Student: What surface does this minibinder cover on its target, a hemoglobin-like flavoprotein from Rhodobacterales?

The target sequence is: MTPKQVELVETSFKAFVPVAYQTTEDFYESLFRVSPHLRGLFPKDMQGLRKKLVETLTYVVNGLRYPDALLPVVRDLGRRHKGFRVEPGYYALVSAALIESMERAMGTAFGPEVKQAWKACITFLATEMITAGEAA

The starting binder is: MSRPRLSPRQTAWLWFEYLVFSIAAEMLRRARDRASPETRELLESVEETVRFFDRLMRAIARQ

In silico complex, binder last:
């Protein structure tokens, strides 16, 4: 990832935040329709959970400016957590879903350069996690 | 007993949320010594959420 790509991700994410709340609401509505039995596993305060997700994602996106602090974290998770060593297929599905949601929400403001920056970000982090897990 | 369940996209998205909370928790843990009380409180909340998602992903895998 380049410094320009990090800037594009941070800037576009700020514009995406309001839509992110709607996107996560739509996701959970569909999830509980498909799998009603999961509703009992989730907290009653789903708005709180969605707010926390946006807050923590904001924190992680801001961390892209500090790779010296972020990369050891990502690598440690790849080494320690079997669930984060999963096949690149999950990263690809998340990347496609996130990018599609942002394109719908932002239209022409989500141009090819912004789209490529998000792909590069997700690929960079996924590669670091997978590589660290394989070396362990 | 196995039942028809979440699509691959839905499962990947829940896994993504688990990953995001896990990254944030570890970032906050590493910064804890210099963190404000508000940031330490956020860490505690995020750690609870990571534990929830860990249980959730295990429950989904068993079904």

Tutor: It covers a largely hydrophobic surface formed by several helices, with charged residues alongside. The binder's first helix makes most of the contacts, supported by its second. All structures and outcomes here are computed, with no laboratory measurement behind them.

Student: What does the binder change Ala59→Gly do?

Tutor: It is predicted to be tolerated. This second-helix alanine only grazes target Leu41, so glycine has little contact to lose. Only mutants that rank better are carried forward, so the starting design remains the running best.

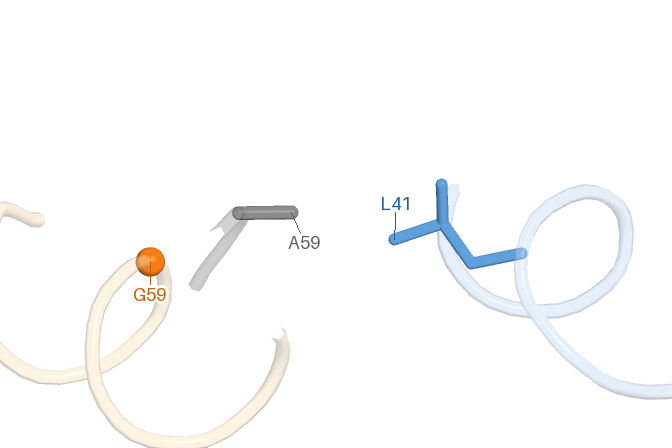
Ala59→Gly near target Leu41, with the old side chain gray, the new residue orange and the target blue. The close-ups each come from a single predicted structure, whose polar contacts are dashed; the text follows the consensus of the predictions, so the two can differ.

Student: And Trp15→Tyr/Phe21→Leu, in the first helix?

Tutor: The mutant ranks about the same. Tyr15 keeps target Phe84 but gives up Val86, Tyr90, Tyr91 and a hydrogen bond to the Gly83 backbone. Leu21 holds target Leu53 and Thr56 but releases Leu49 and Lys52. The contacts don't explain why these losses cost so little.

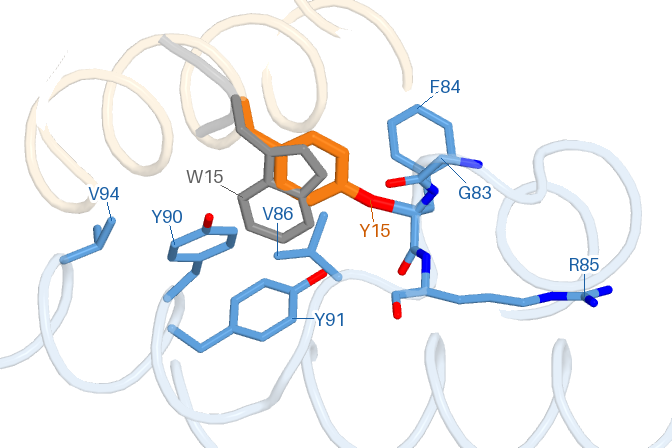
Trp15→Tyr beside target Gly83, Phe84, Tyr90 and Tyr91.

Student: What about Ala24→Ser/Phe52→Tyr?

Tutor: The predicted effect is neutral. Each change adds a hydroxyl, apparently with room for it. Ser24 rests on target Thr56 as alanine does, while Tyr52 stays against target Phe42 and Pro43 but leaves Leu41.

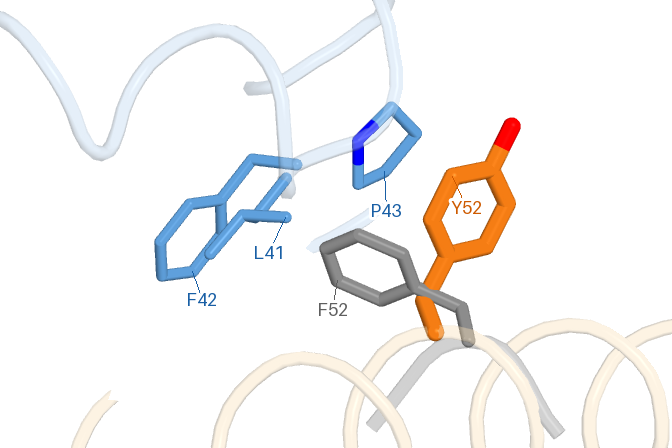
Phe52→Tyr beside target Leu41, Phe42 and Pro43.

Student: How does Glu17→Lys/Ala59→Met/Ile60→Ala fare?

Tutor: It ranks worse. Lys17 still lies against target Tyr28 but lacks glutamate's hydrogen bond to it. Met59 reaches target Leu41, and Ala60 loses a faint contact with target Leu38. Lysine's side chain cannot accept a hydrogen bond, a plausible cause, though the changes aren't separated.

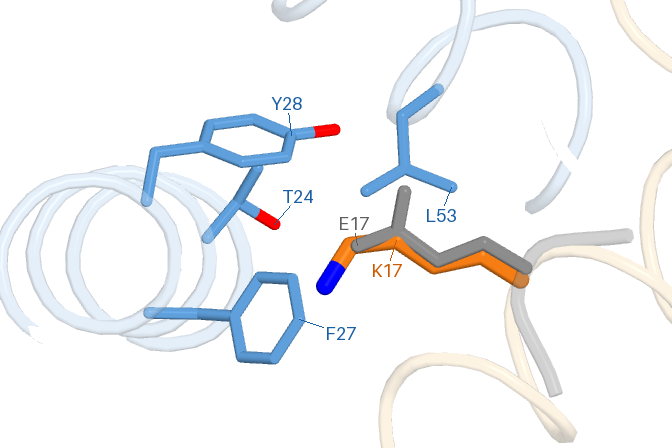
Glu17→Lys among target Phe27, Tyr28 and Leu53.

Student: And Leu14→Ile?

Tutor: Computed binding holds steady. Isoleucine meets target Phe27 and Leu31 just as leucine does, suggesting that either aliphatic shape fits this nonpolar patch.

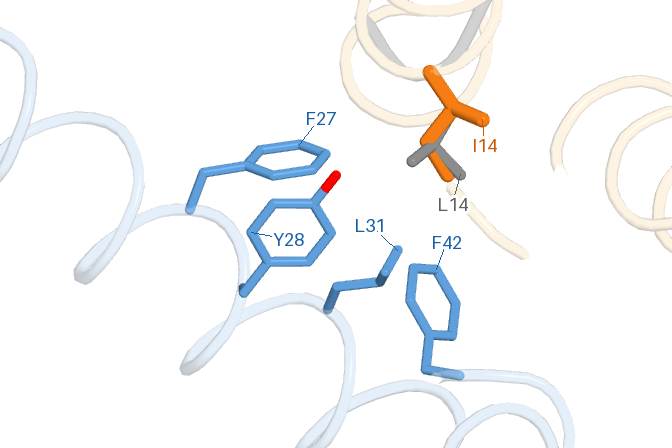
Leu14→Ile near target Phe27 and Leu31.

Student: What happens with Arg9→Phe/Glu26→Asp/Leu56→Lys?

Tutor: Computed binding goes down sharply. Phe9 trades a salt bridge with target Glu100 for contact with Phe27 and Ala97. The shorter Asp26 keeps the bridge to target Arg80. Lys56 leaves target Phe42 and hydrogen bonds to the Leu41 backbone. The lost bridge or the new charge on a hydrophobic patch could be responsible.

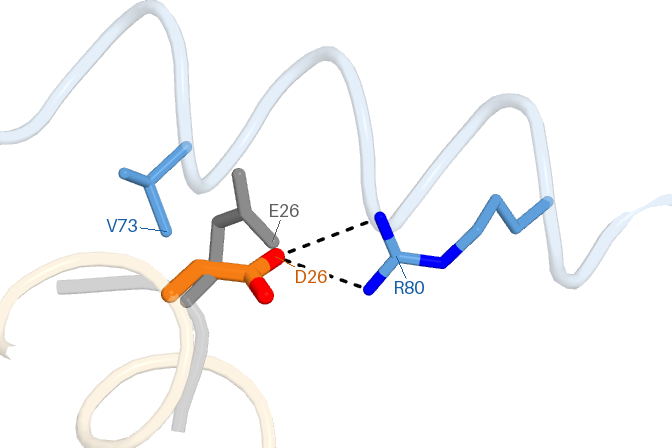
Glu26→Asp beside target Val73 and Arg80.

Student: And Met27→Phe?

Tutor: It is disfavored by the calculation. The ring keeps target Leu70 and Val73 and adds Ala69, but loses Tyr59 and Val60. Further along the helix, binder Trp15 and Leu19 also lose contacts. Flexible methionine probably fits here better than a rigid ring.

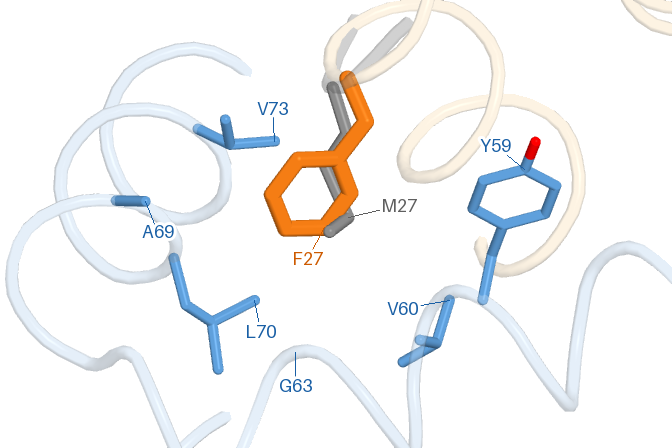
Met27→Phe among target Tyr59, Val60, Ala69, Leu70 and Val73.

Student: What about Leu6→Ile/Glu17→Lys/Met27→Lys?

Tutor: It is predicted to be very damaging. The binder cannot be placed reliably, so its new contacts are unknown. In the running best, Leu6 lies on target Leu31 and Leu38, Glu17 bonds to target Tyr28, and Met27 has nonpolar neighbors. Burying lysines there may be costly.

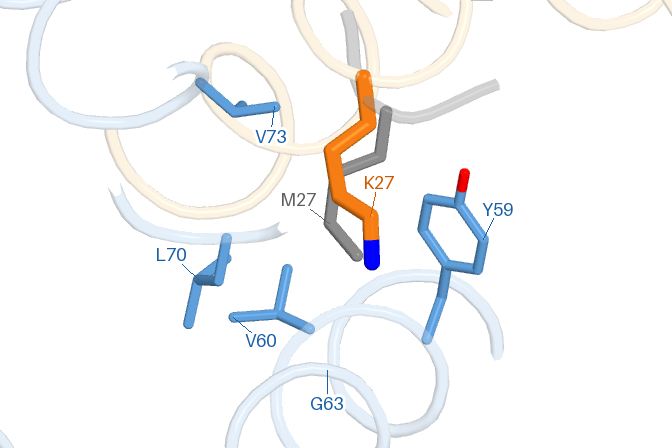
Met27→Lys with target Tyr59, Val60, Leu70 and Val73.

Student: And Pro4→Leu, in the binder's opening loop?

Tutor: It ranks better and becomes the running best. Proline makes no lasting contact, whereas leucine brushes target Leu38 and Leu41. Binder Trp13 gains target Thr23 and Thr24, binder Leu14 swaps target Leu31 for Phe42, and binder Leu6 loses its partners. The benefit may come from this resettling more than from leucine's light touch.

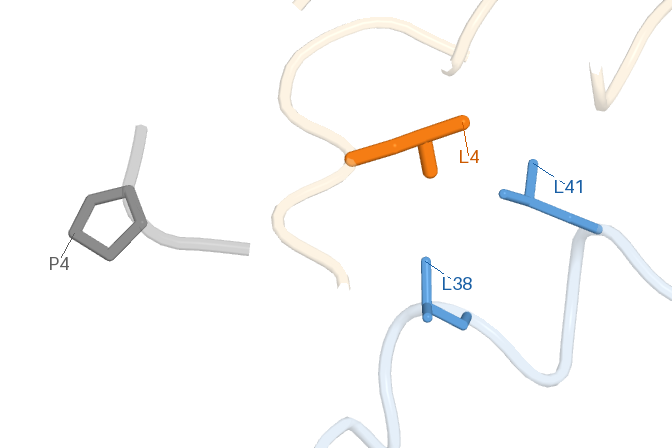
Pro4→Leu near target Leu38 and Leu41, with the old binder laid onto the new pose.

Student: With Leu4 in place, what does Met1→His/Phe21→Trp do?

Tutor: The predicted effect is strongly negative. His1 loses methionine's contact with target Leu41. Trp21 keeps phenylalanine's target partners, Leu49, Lys52, Leu53 and Thr56, but binder Ser45 and Val46 lose interactions with that lysine. The larger ring may disturb the second helix, although His1 could contribute.

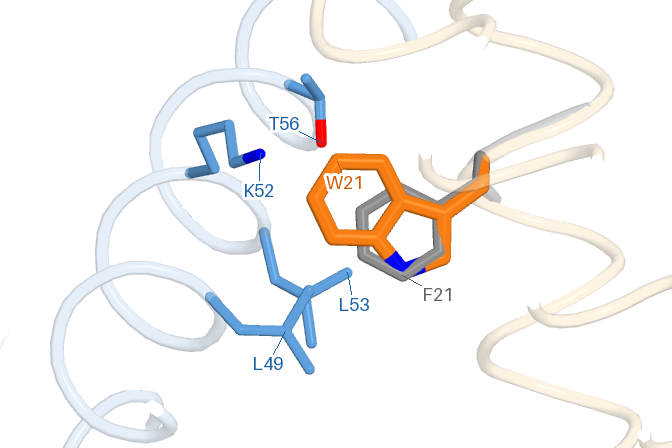
Phe21→Trp among target Leu49, Lys52, Leu53 and Thr56.

Student: And Ser22→Asp, midway along the first helix?

Tutor: Computed binding goes down. Aspartate keeps serine's contact with target Leu77, adding a salt bridge to Arg80 and a hydrogen bond to His81. However, binder Tyr18 loses its own bond to that histidine. Stripping water from a carboxylate may cost more than the new bonds return.

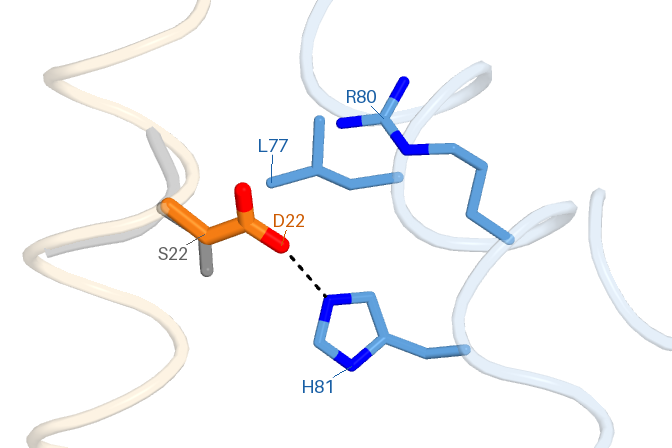
Ser22→Asp beside target Leu77, Arg80 and His81.

Student: What about Ala59→Ile?

Tutor: It ranks level with the running best. Isoleucine just reaches target Leu41, where alanine now has no stable contact. As with glycine, the position seems too peripheral to matter much.

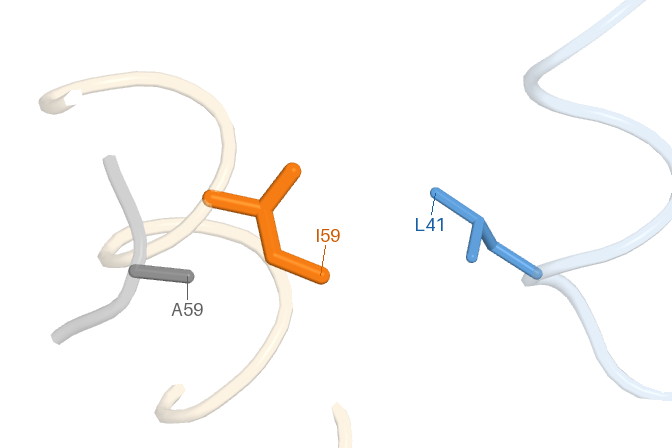
Ala59→Ile near target Leu41.

Student: And Leu14→Tyr?

Tutor: It ranks far worse, and no dependable binding arrangement emerges. Leucine here nestles among target Phe27, Tyr28 and Phe42. Since isoleucine is tolerated in the starting design, tyrosine's bulk or hydroxyl is the likely problem.

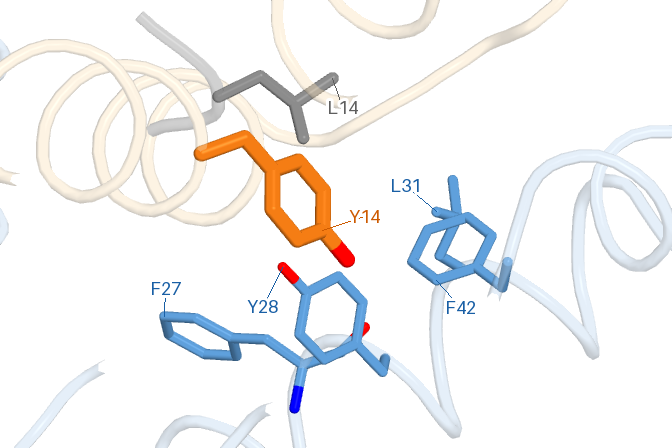
Leu14→Tyr with target Phe27, Tyr28, Leu31 and Phe42.

Student: How does Phe21→Trp/Leu42→Ile fare?

Tutor: It is heavily disfavored by the calculation. Trp21 loses target Leu49, and Ile42 loses leucine's contact with target Tyr59. Both mutants containing Trp21 fall steeply, which casts suspicion on the big ring, though neither isolates it.

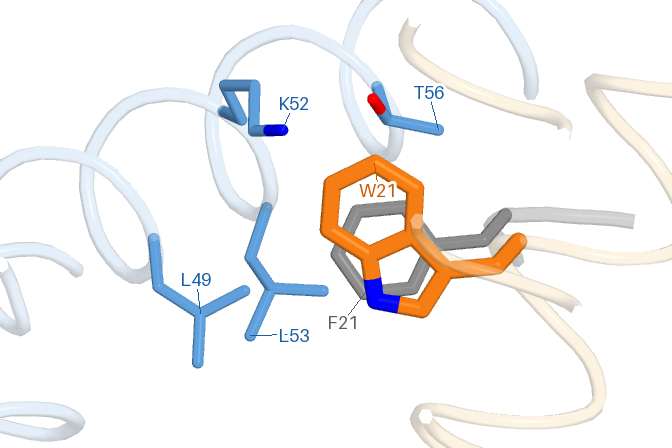
Phe21→Trp beside target Leu49, Lys52, Leu53 and Thr56.

Student: And Ser2→Pro/Trp13→Met?

Tutor: The pair is predicted to be advantageous, and both join Leu4 in the running best. Neither serine nor proline at position 2 engages the target steadily. Met13 keeps target Phe27 and Val94 while shedding tryptophan's other contacts, and binder Leu6 regains target Leu31 and Leu38. A slimmer side chain may seat the helix better, or proline may steady the loop.

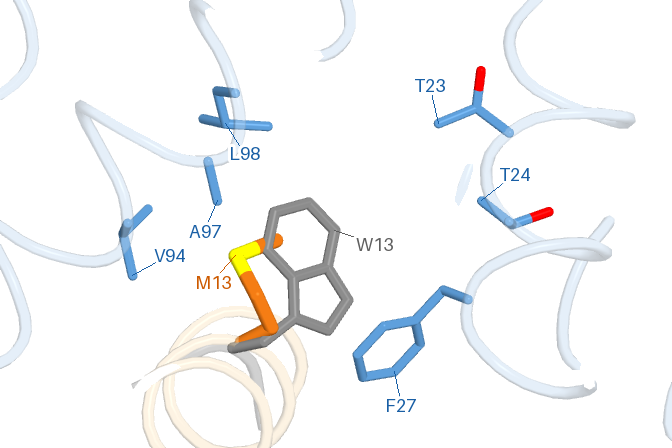
Trp13→Met among target Thr23, Phe27, Val94 and Leu98.

Student: From there, what about Trp15→Tyr/Phe21→Leu/Glu26→Tyr?

Tutor: Computed binding goes far down. Tyr15 loses the bond to target Gly83 and contacts including Phe84, Leu21 leaves target Leu49, and Tyr26 cannot form the salt bridge to target Arg80. The first two changes are tolerated in the starting design, which points toward position 26, though the background now differs.

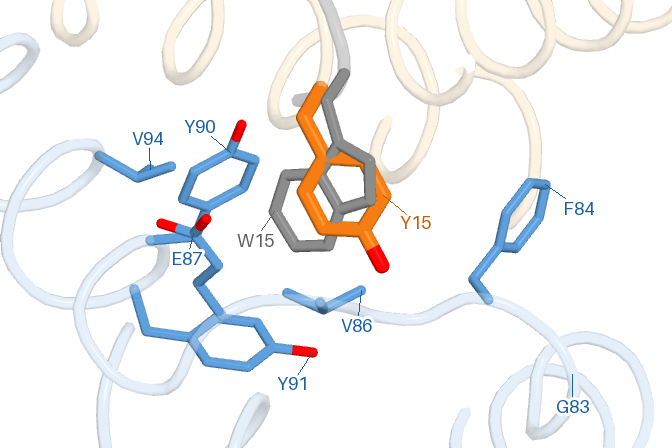
Trp15→Tyr among target Gly83, Phe84, Val86 and Tyr91.

Student: And Arg5→Gly?

Tutor: It is predicted to be tolerated, without gain. Arginine's backbone hydrogen bond to target Ser35 disappears, and glycine only skims Val34. The backbone of binder Leu4 bonds to that serine instead, perhaps compensating.

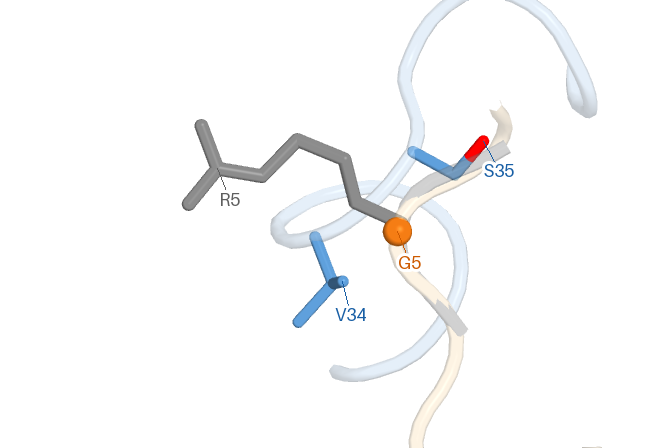
Arg5→Gly near target Val34 and Ser35.

Student: What does Glu17→Gln/Leu42→Phe/Phe53→Tyr do?

Tutor: Computed binding goes up, and all three enter the running best. Gln17 keeps the hydrogen bond to target Tyr28 without carrying a charge. On the second helix, Phe42 lies against target Lys52, Glu55 and Thr56, where leucine has no lasting contact. Tyr53 turns a glancing contact with target Tyr28 into a hydrogen bond. Each could help, but their shares are unknown.

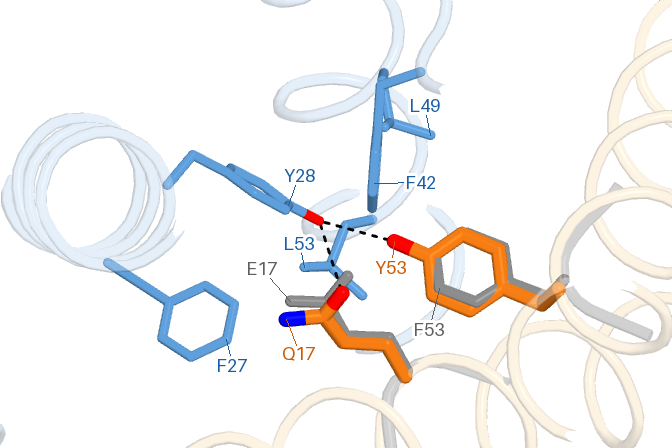
Glu17→Gln/Phe53→Tyr around target Tyr28, Leu49 and Leu53.

Student: Which design is best overall?

Tutor: That one, which carries Ser2→Pro/Pro4→Leu/Trp13→Met/Glu17→Gln/Leu42→Phe/Phe53→Tyr. It ranks far better than the start, with a confidently predicted interface.

Its sequence is: MPRLRLSPRQTAMLWFQYLVFSIAAEMLRRARDRASPETREFLESVEETVRFYDRLMRAIARQ

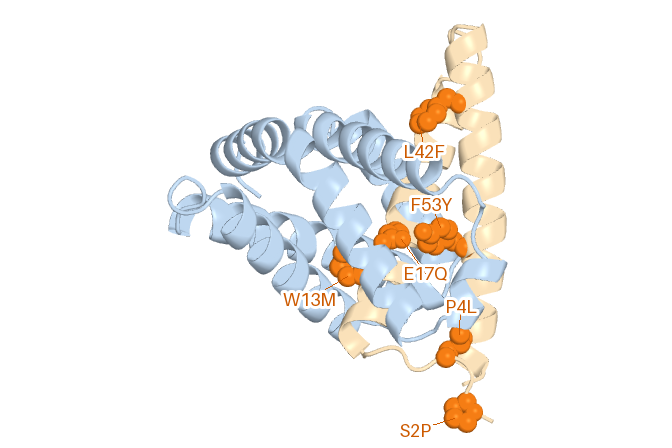
The whole final complex, with the target pale blue, the binder pale orange and side chains that differ from the start as orange spheres.

Student: So what does this target want from a binder?

Tutor: The predictions favor a first helix with a closely fitted hydrophobic face. That means an aliphatic residue at 14 against target Phe27 and Leu31, phenylalanine or leucine at 21 against target Leu53 and Thr56, and methionine at 27 against target Tyr59 and Leu70. Binder Met13, Trp15, Phe16, Leu19, Val20 and Ile23 complete that face, with Leu4 in the loop and Phe42 on the second helix extending it.

The favored design also offers target Tyr28 neutral hydrogen-bonding partners at 17 and 53. It keeps salt bridges from binder Arg9, Glu26 and Arg30 to target Glu100, Arg80 and Asp76, respectively. Binder positions 5 and 59 look permissive.

The calculations disfavor tyrosine at 14, aspartate at 22 and phenylalanine at 27. Less certainly, since the evidence comes from combined changes, they argue against tryptophan at 21, lysine at 17, 27 or 56, and removing the charges at 9 or 26.